Tuning a nanobody against coenzyme PQQ synthesis protein D

The target is coenzyme PQQ synthesis protein D from Actinomycetes: MPAESPGWRPSLARSIVLRHDRVRDADLLLMPERAVLLNVEAGHILRLCDGHRTVAEIVAHLAETFPGAPVAEDVPEFLDRVRGEGWVR

The starting binder is a nanobody (VHH): QLQLQESGPGLVKPSETLSLTCTVSGGSVRTRGIDNSWIRQPPGKGLEWIGHIAYGGIIEYNPSLKNRVTISVDTSKNQFSLKLSSVTAADTAVYYCARIDYRSKRIDSRGQGTLVTVSS

Modelled complex:
Amino acid sequence: MPAESPGWRPSLARSIVLRHDRVRDADLLLMPERAVLLNVEAGHILRLCDGHRTVAEIVAHLAETFPGAPVAEDVPEFLDRVRGEGWVR
Amino acid sequence: QLQLQESGPGLVKPSETLSLTCTVSGGSVRTRGIDNSWIRQPPGKGLEWIGHIAYGGIIEYNPSLKNRVTISVDTSKNQFSLKLSSVTAADTAVYYCARIDYRSKRIDSRGQGTLVTVSS
């Protein structure tokens, strides 16, 4: 499992917009040349990426929203992926 | 040993929806670092990526397929699926499900492929 900095407070990269698409009933990440769809959990994670929450705080919040899901393992992995894509800073 | 098997109809009429399922055995459909992917090879042409659904719920589609693609996962059946709507003869191809390592972009595993013919 990738390690996350304890002080990292993820936020969407400047060119990235999170929007809900009513046609697909799904969250989208919009970027200059493409759009990426998100499942419900991914959308919730990214809504919490406001630059003011650490990864641990995001995990804690989502444990209340999805109380059976392995959020402590899933959230850091997801954030590592989207940081690697350049969508989150 | 992890295996992938495509299943679904081999013949689809124009304007209808192509629907395929990939069953994963010997491993989990939900694996970190793996993009559960659909690719196809039209007759006489190279491989074309259709789209994928990643571990964390990130879904991407080939923009040339213009919103005709839906990829989903069913973790309870250890399967992921493809729906391609409004098909034409141009969609005739061998369809493969594949698990692609996100970081290396190499194919981790791939099904044997299934021919889908779009015919009036």

The site on the target has two main parts. A strand runs from R34 through A35, V36 and L37 to L38, followed by N39 in a loop. Helices contribute A42, E77, F78, D80, R81, V82, G84 and E85, and another loop supplies W87. The binder thus faces a mixture of backbone groups, hydrophobic side chains and charges of both signs.

All structures and binding effects described here are computed predictions, and none has been measured. Residues are numbered sequentially along each chain, not by an antibody scheme. Each round makes its swaps in the parent sequence, meaning the best binder so far, and is judged against it.

Round 1. What follows from swapping G to N at position 33, in CDR1?

Result: Predicted affinity rises, and N33 joins the parent sequence. G33 only grazes the target's E77, and N33 has no lasting contact with the target, so the contacts do not explain the gain. Asparagine may restrain a loop that glycine leaves flexible.

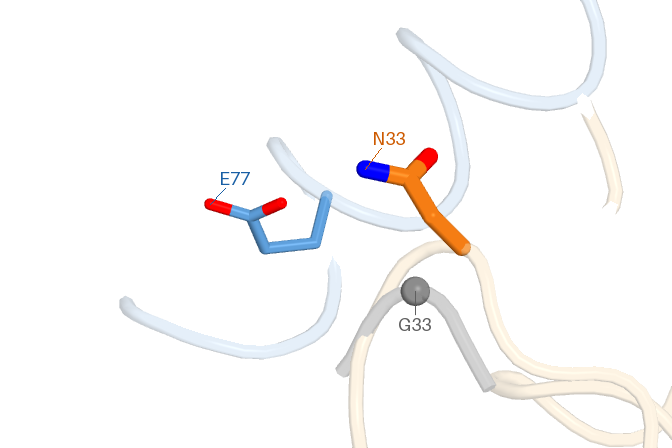
G to N at position 33 is shown with target E77, with the old side chain in gray, the new one in orange and target residues in blue. Throughout, dashed lines are the polar contacts of just the one model drawn; some don't hold up in repeat predictions, and the text doesn't count them.

Round 2. How does the binder fare with E to Y at position 60, in CDR2, plus R to E at position 106, in CDR3?

Result: Predicted affinity falls sharply, and neither swap is kept. E60 forms a salt bridge with the target's R34 and rests against its V36, whereas binder R106 has no stable partner. The variant cannot be placed reliably on the target. Losing the salt bridge is a plausible cause, but this round cannot separate the two swaps.

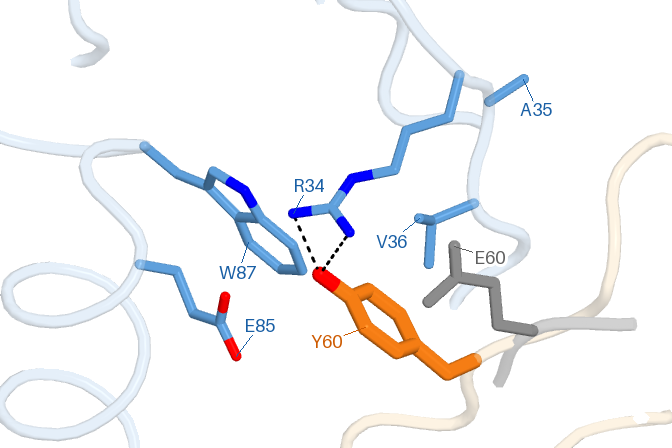
E to Y at position 60 is shown with target R34, A35, V36, E85 and W87.

Round 3. What does R to G at position 32, in CDR1, do?

Result: The swap is expected to reduce affinity and is dropped. R32 lies against the target's E77 and pairs with its charge, while G32 hardly reaches it. This acidic part of the helix appears to favor a long, positive side chain.

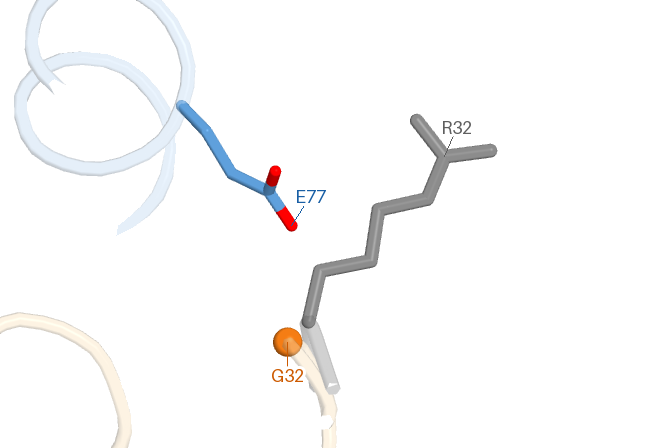
R to G at position 32 is shown with target E77.

Round 4. What happens with I to Y at position 58, in CDR2?

Result: A large fall in predicted affinity leaves I58 in place. Isoleucine nestles against the target's F78 and W87, and with tyrosine no dependable binding arrangement emerges. This aromatic patch probably suits a compact hydrophobic group and lacks room for a larger ring with a polar tip.

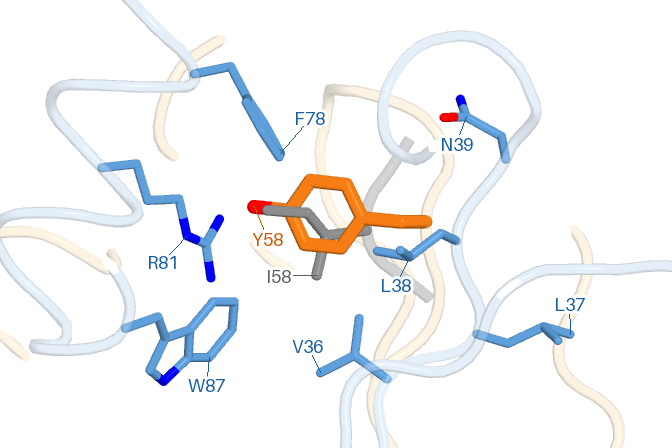
I to Y at position 58 is shown with target residues including F78, R81 and W87.

Round 5. What is the effect of R to A at position 103, in CDR3?

Result: Predicted affinity falls steeply, so R103 stays. It holds no steady contact in the parent sequence, yet the alanine variant has no convincing bound structure. The parent's contacts do not account for this. R103 does form a salt bridge with the target's D80 in the starting design, so its charge may help near the acidic helix.

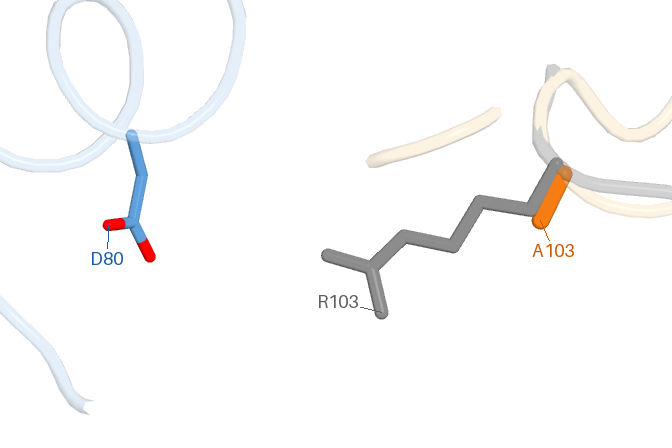
R to A at position 103 is shown with target D80.

Round 6. What comes of E to F at position 60, made alone?

Result: This swap is expected to reduce affinity greatly and is discarded. Phenylalanine cannot reproduce glutamate's salt bridge with the target's R34, and the variant's position on the target becomes uncertain. Both aromatic replacements at position 60 fare badly, which suggests a need for the negative charge, a lack of room for a ring, or both.

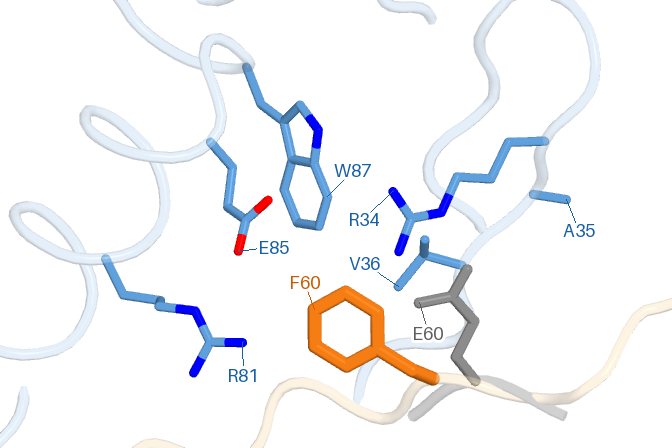
E to F at position 60 is shown with target R34, A35, V36, R81, E85 and W87.

Round 7. What if D to R at position 35, in CDR1, accompanies G to S at position 57, in CDR2?

Result: Predicted affinity falls far below that of the parent sequence, which is retained. Before the swaps, D35 forms a salt bridge with the target's R81, and the backbone of G57 hydrogen bonds to that of the target's N39. Afterwards no trustworthy complex is predicted. Setting arginine opposite arginine could cause repulsion, although the serine may share the blame.

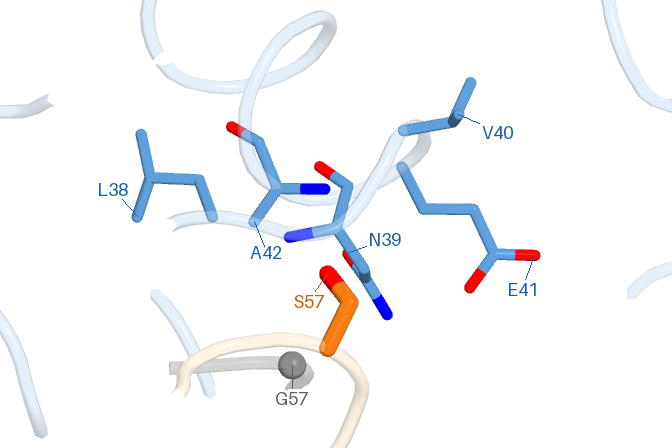
G to S at position 57 is shown with target L38, N39, V40, E41 and A42, with the variant laid onto the parent's pose.

Round 8. How does Y to H at position 61, in CDR2, compare?

Result: Predicted affinity falls, and Y61 remains. Tyrosine lies against the target's R24 and L37, whereas histidine merely brushes L37. The smaller, more polar ring probably covers this surface less well.

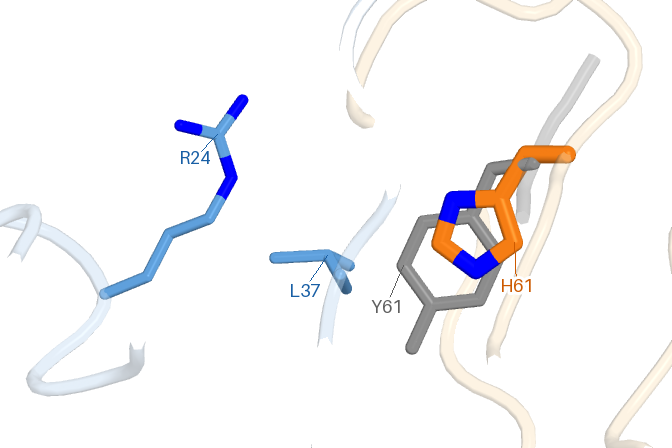
Y to H at position 61 is shown with target R24 and L37.

Round 9. What do R to N at position 32, in CDR1, and Y to S at position 102, in CDR3, do together?

Result: The pair is expected to reduce affinity severely and is set aside. In the parent sequence, R32 forms a salt bridge with the target's E77, and Y102 leans on the target's R81 and E85. The variant has no reliable placement. Shortening both side chains probably loosens the hold on the helix, but the share of each is unknown.

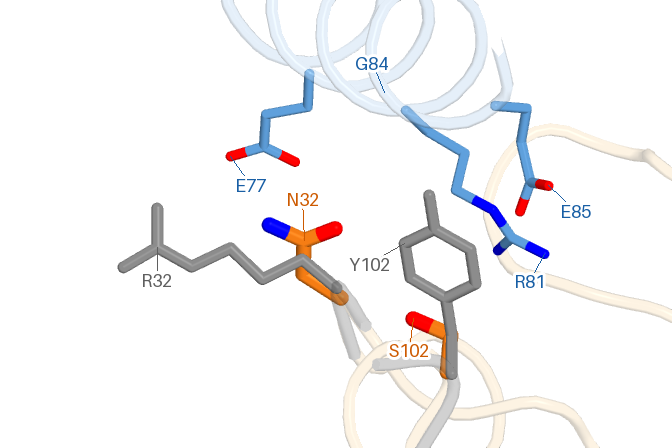
Y to S at position 102 and R to N at position 32 are shown with target E77, R81, G84 and E85.

Round 10. What follows from G to A at position 56, in CDR2?

Result: Predicted affinity is essentially unchanged, and the parent sequence keeps G56. Glycine skims the target's N39, A42 and F78, while alanine settles against F78. A methyl group seems to fit, but the added contact brings no clear benefit.

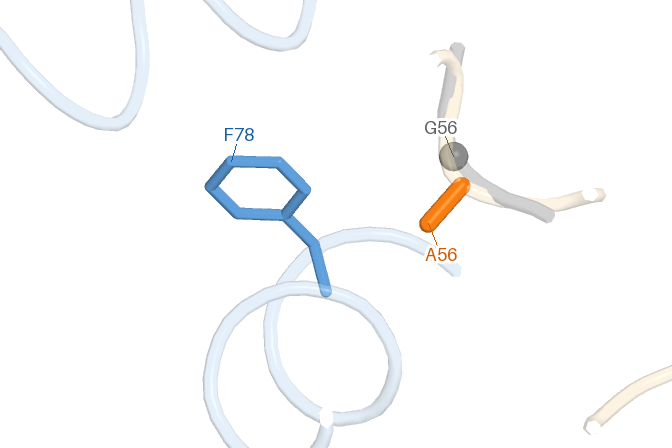
G to A at position 56 is shown with target F78.

Round 11. And what of G to S at position 56?

Result: Here predicted affinity falls, so the swap is dropped. Serine also turns glycine's light touch on the target's F78 into packing. Elsewhere, binder I58 gains contact with target R81, and binder Y55 loses its packing against target E77. Since alanine is tolerated, the hydroxyl may be the problem, either sitting poorly by a hydrophobic ring or shifting the loop.

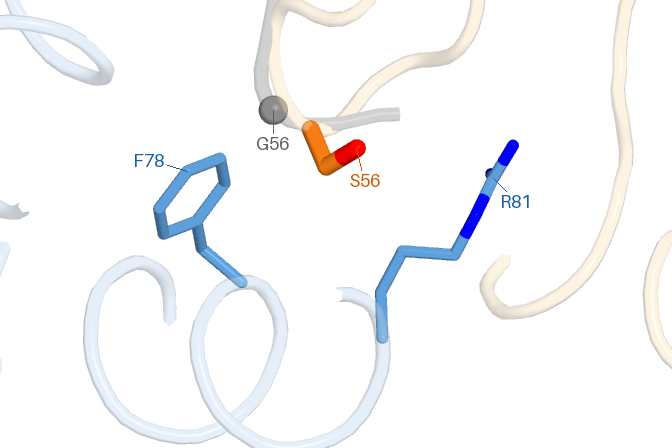
G to S at position 56 is shown with target F78 and R81.

Round 12. What does I to L at position 59, in CDR2, do?

Result: Predicted affinity falls heavily, and I59 is retained. Both residues pack against the target's L37 and make a backbone-to-backbone hydrogen bond with it, so the contacts offer no explanation. One possibility is that isoleucine, which branches close to the backbone, better supports the extended shape needed to pair with a strand.

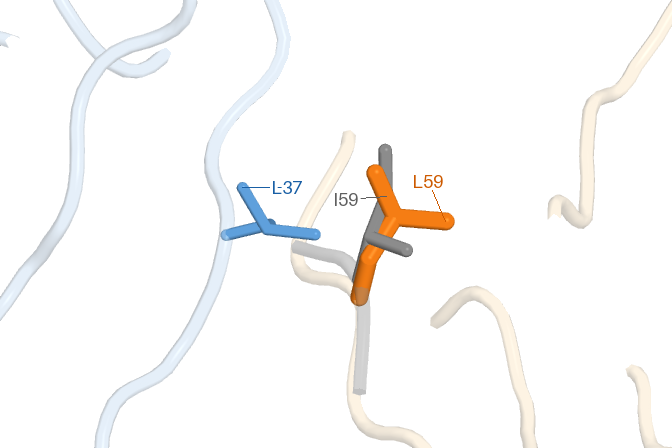
I to L at position 59 is shown with target L37.

Round 13. How does the binder respond to G to A at position 57?

Result: Predicted affinity holds about level, and G57 stays. Alanine preserves the backbone hydrogen bond with the target's N39. The backbone of binder G56 gains a hydrogen bond to that same residue, while binder Y55 loses one to target D74. These changes may offset each other.

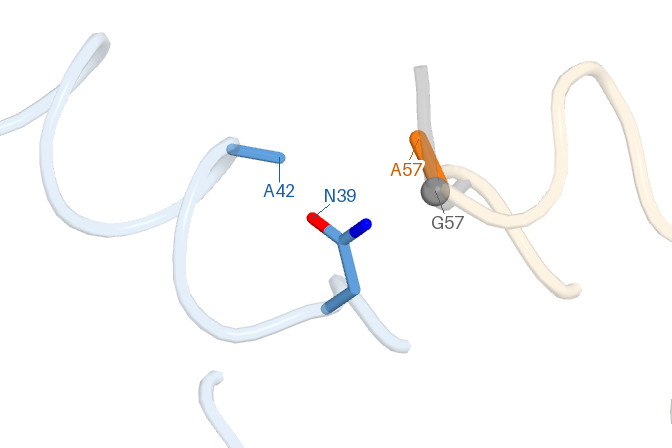
G to A at position 57 is shown with target N39 and A42.

Round 14. What happens with R to K at position 32, in CDR1, plus D to V at position 108, in CDR3?

Result: Together they are expected to enhance affinity, and both enter the parent sequence. Lysine keeps arginine's packing and salt bridge with the target's E77 and adds a salt bridge to its D80. Position 108 has no persistent target contact before or after. The extra charge pair may help, as may removing a negative charge from the binder, but neither swap is tested alone.

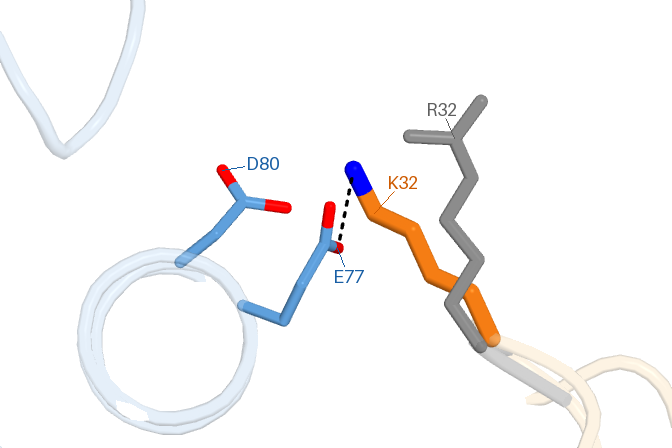
R to K at position 32 is shown with target E77 and D80.

Round 15. What is the effect of K to R at position 32 combined with G to S at position 56?

Result: Predicted affinity falls sharply, leaving the parent sequence as it is. R32 still rests on the target's E77 but lacks both of lysine's salt bridges, and S56 again presses on the target's F78. Serine is already unfavorable alone in round 11, and the lost charge pairs plausibly add to the cost.

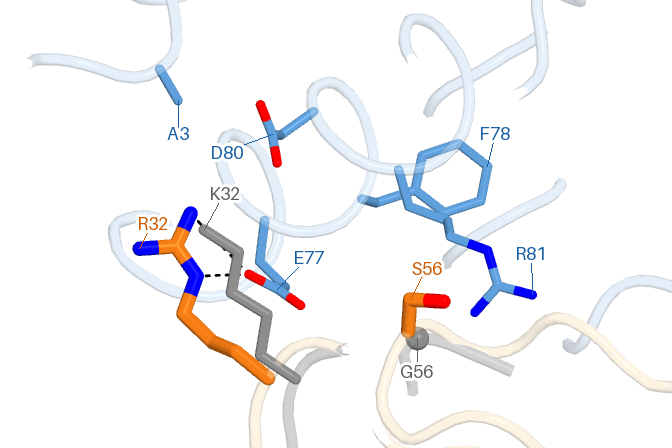
K to R at position 32 and G to S at position 56 are shown with target residues including E77, F78, D80 and R81.

Round 16. What comes of Y to K at position 55, in CDR2?

Result: Predicted affinity rises, and K55 is carried forward. Like tyrosine, lysine packs against the target's E77, but it also forms a salt bridge with it. Binder R30 loses its salt bridge with target D74, a cost that the new pairing appears to outweigh.

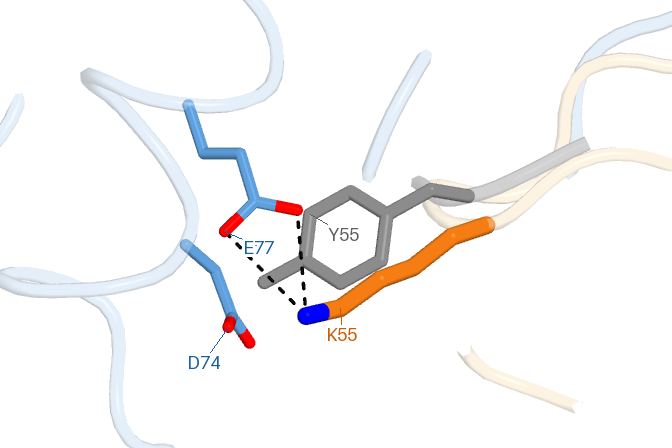
Y to K at position 55 is shown with target D74 and E77.

The best design overall is the one from round 16: QLQLQESGPGLVKPSETLSLTCTVSGGSVRTKNIDNSWIRQPPGKGLEWIGHIAKGGIIEYNPSLKNRVTISVDTSKNQFSLKLSSVTAADTAVYYCARIDYRSKRIVSRGQGTLVTVSS

It differs from the start by R to K at position 32, G to N at position 33, Y to K at position 55 and D to V at position 108. Its predicted affinity is far higher, and its interface is modelled with confidence. In this complex K32 still packs against the target's E77 but no longer shows its salt bridges, and K55 supplies the charge pair with E77.

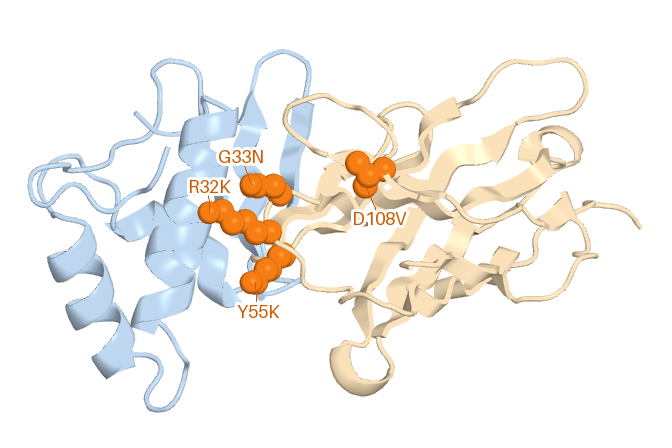
The whole final complex is shown with the target in pale blue, the binder in pale orange and the side chains that differ from the start as orange spheres.

Taken together, the predictions favor a binder whose CDR2 runs along the target's strand, with backbone hydrogen bonds from positions 57 and 59 to target N39 and L37. They favor compact, hydrophobic I58 against target F78 and W87, I59 and Y61 over target L37, and acidic E60 opposite target R34. At the helix, they favor lysines at positions 32 and 55 near target E77, with acidic D35 and aromatic Y102 at target R81, although those last two are changed only in paired swaps. N33 and R103 are also preferred, despite lacking steady contacts in the final complex.

Positions 56 and 57 accept glycine or alanine. The predictions argue against serine at 56, tyrosine at 58, leucine at 59, aromatic rings at 60, histidine at 61, and stripping the long, positive side chain from 32 or 103.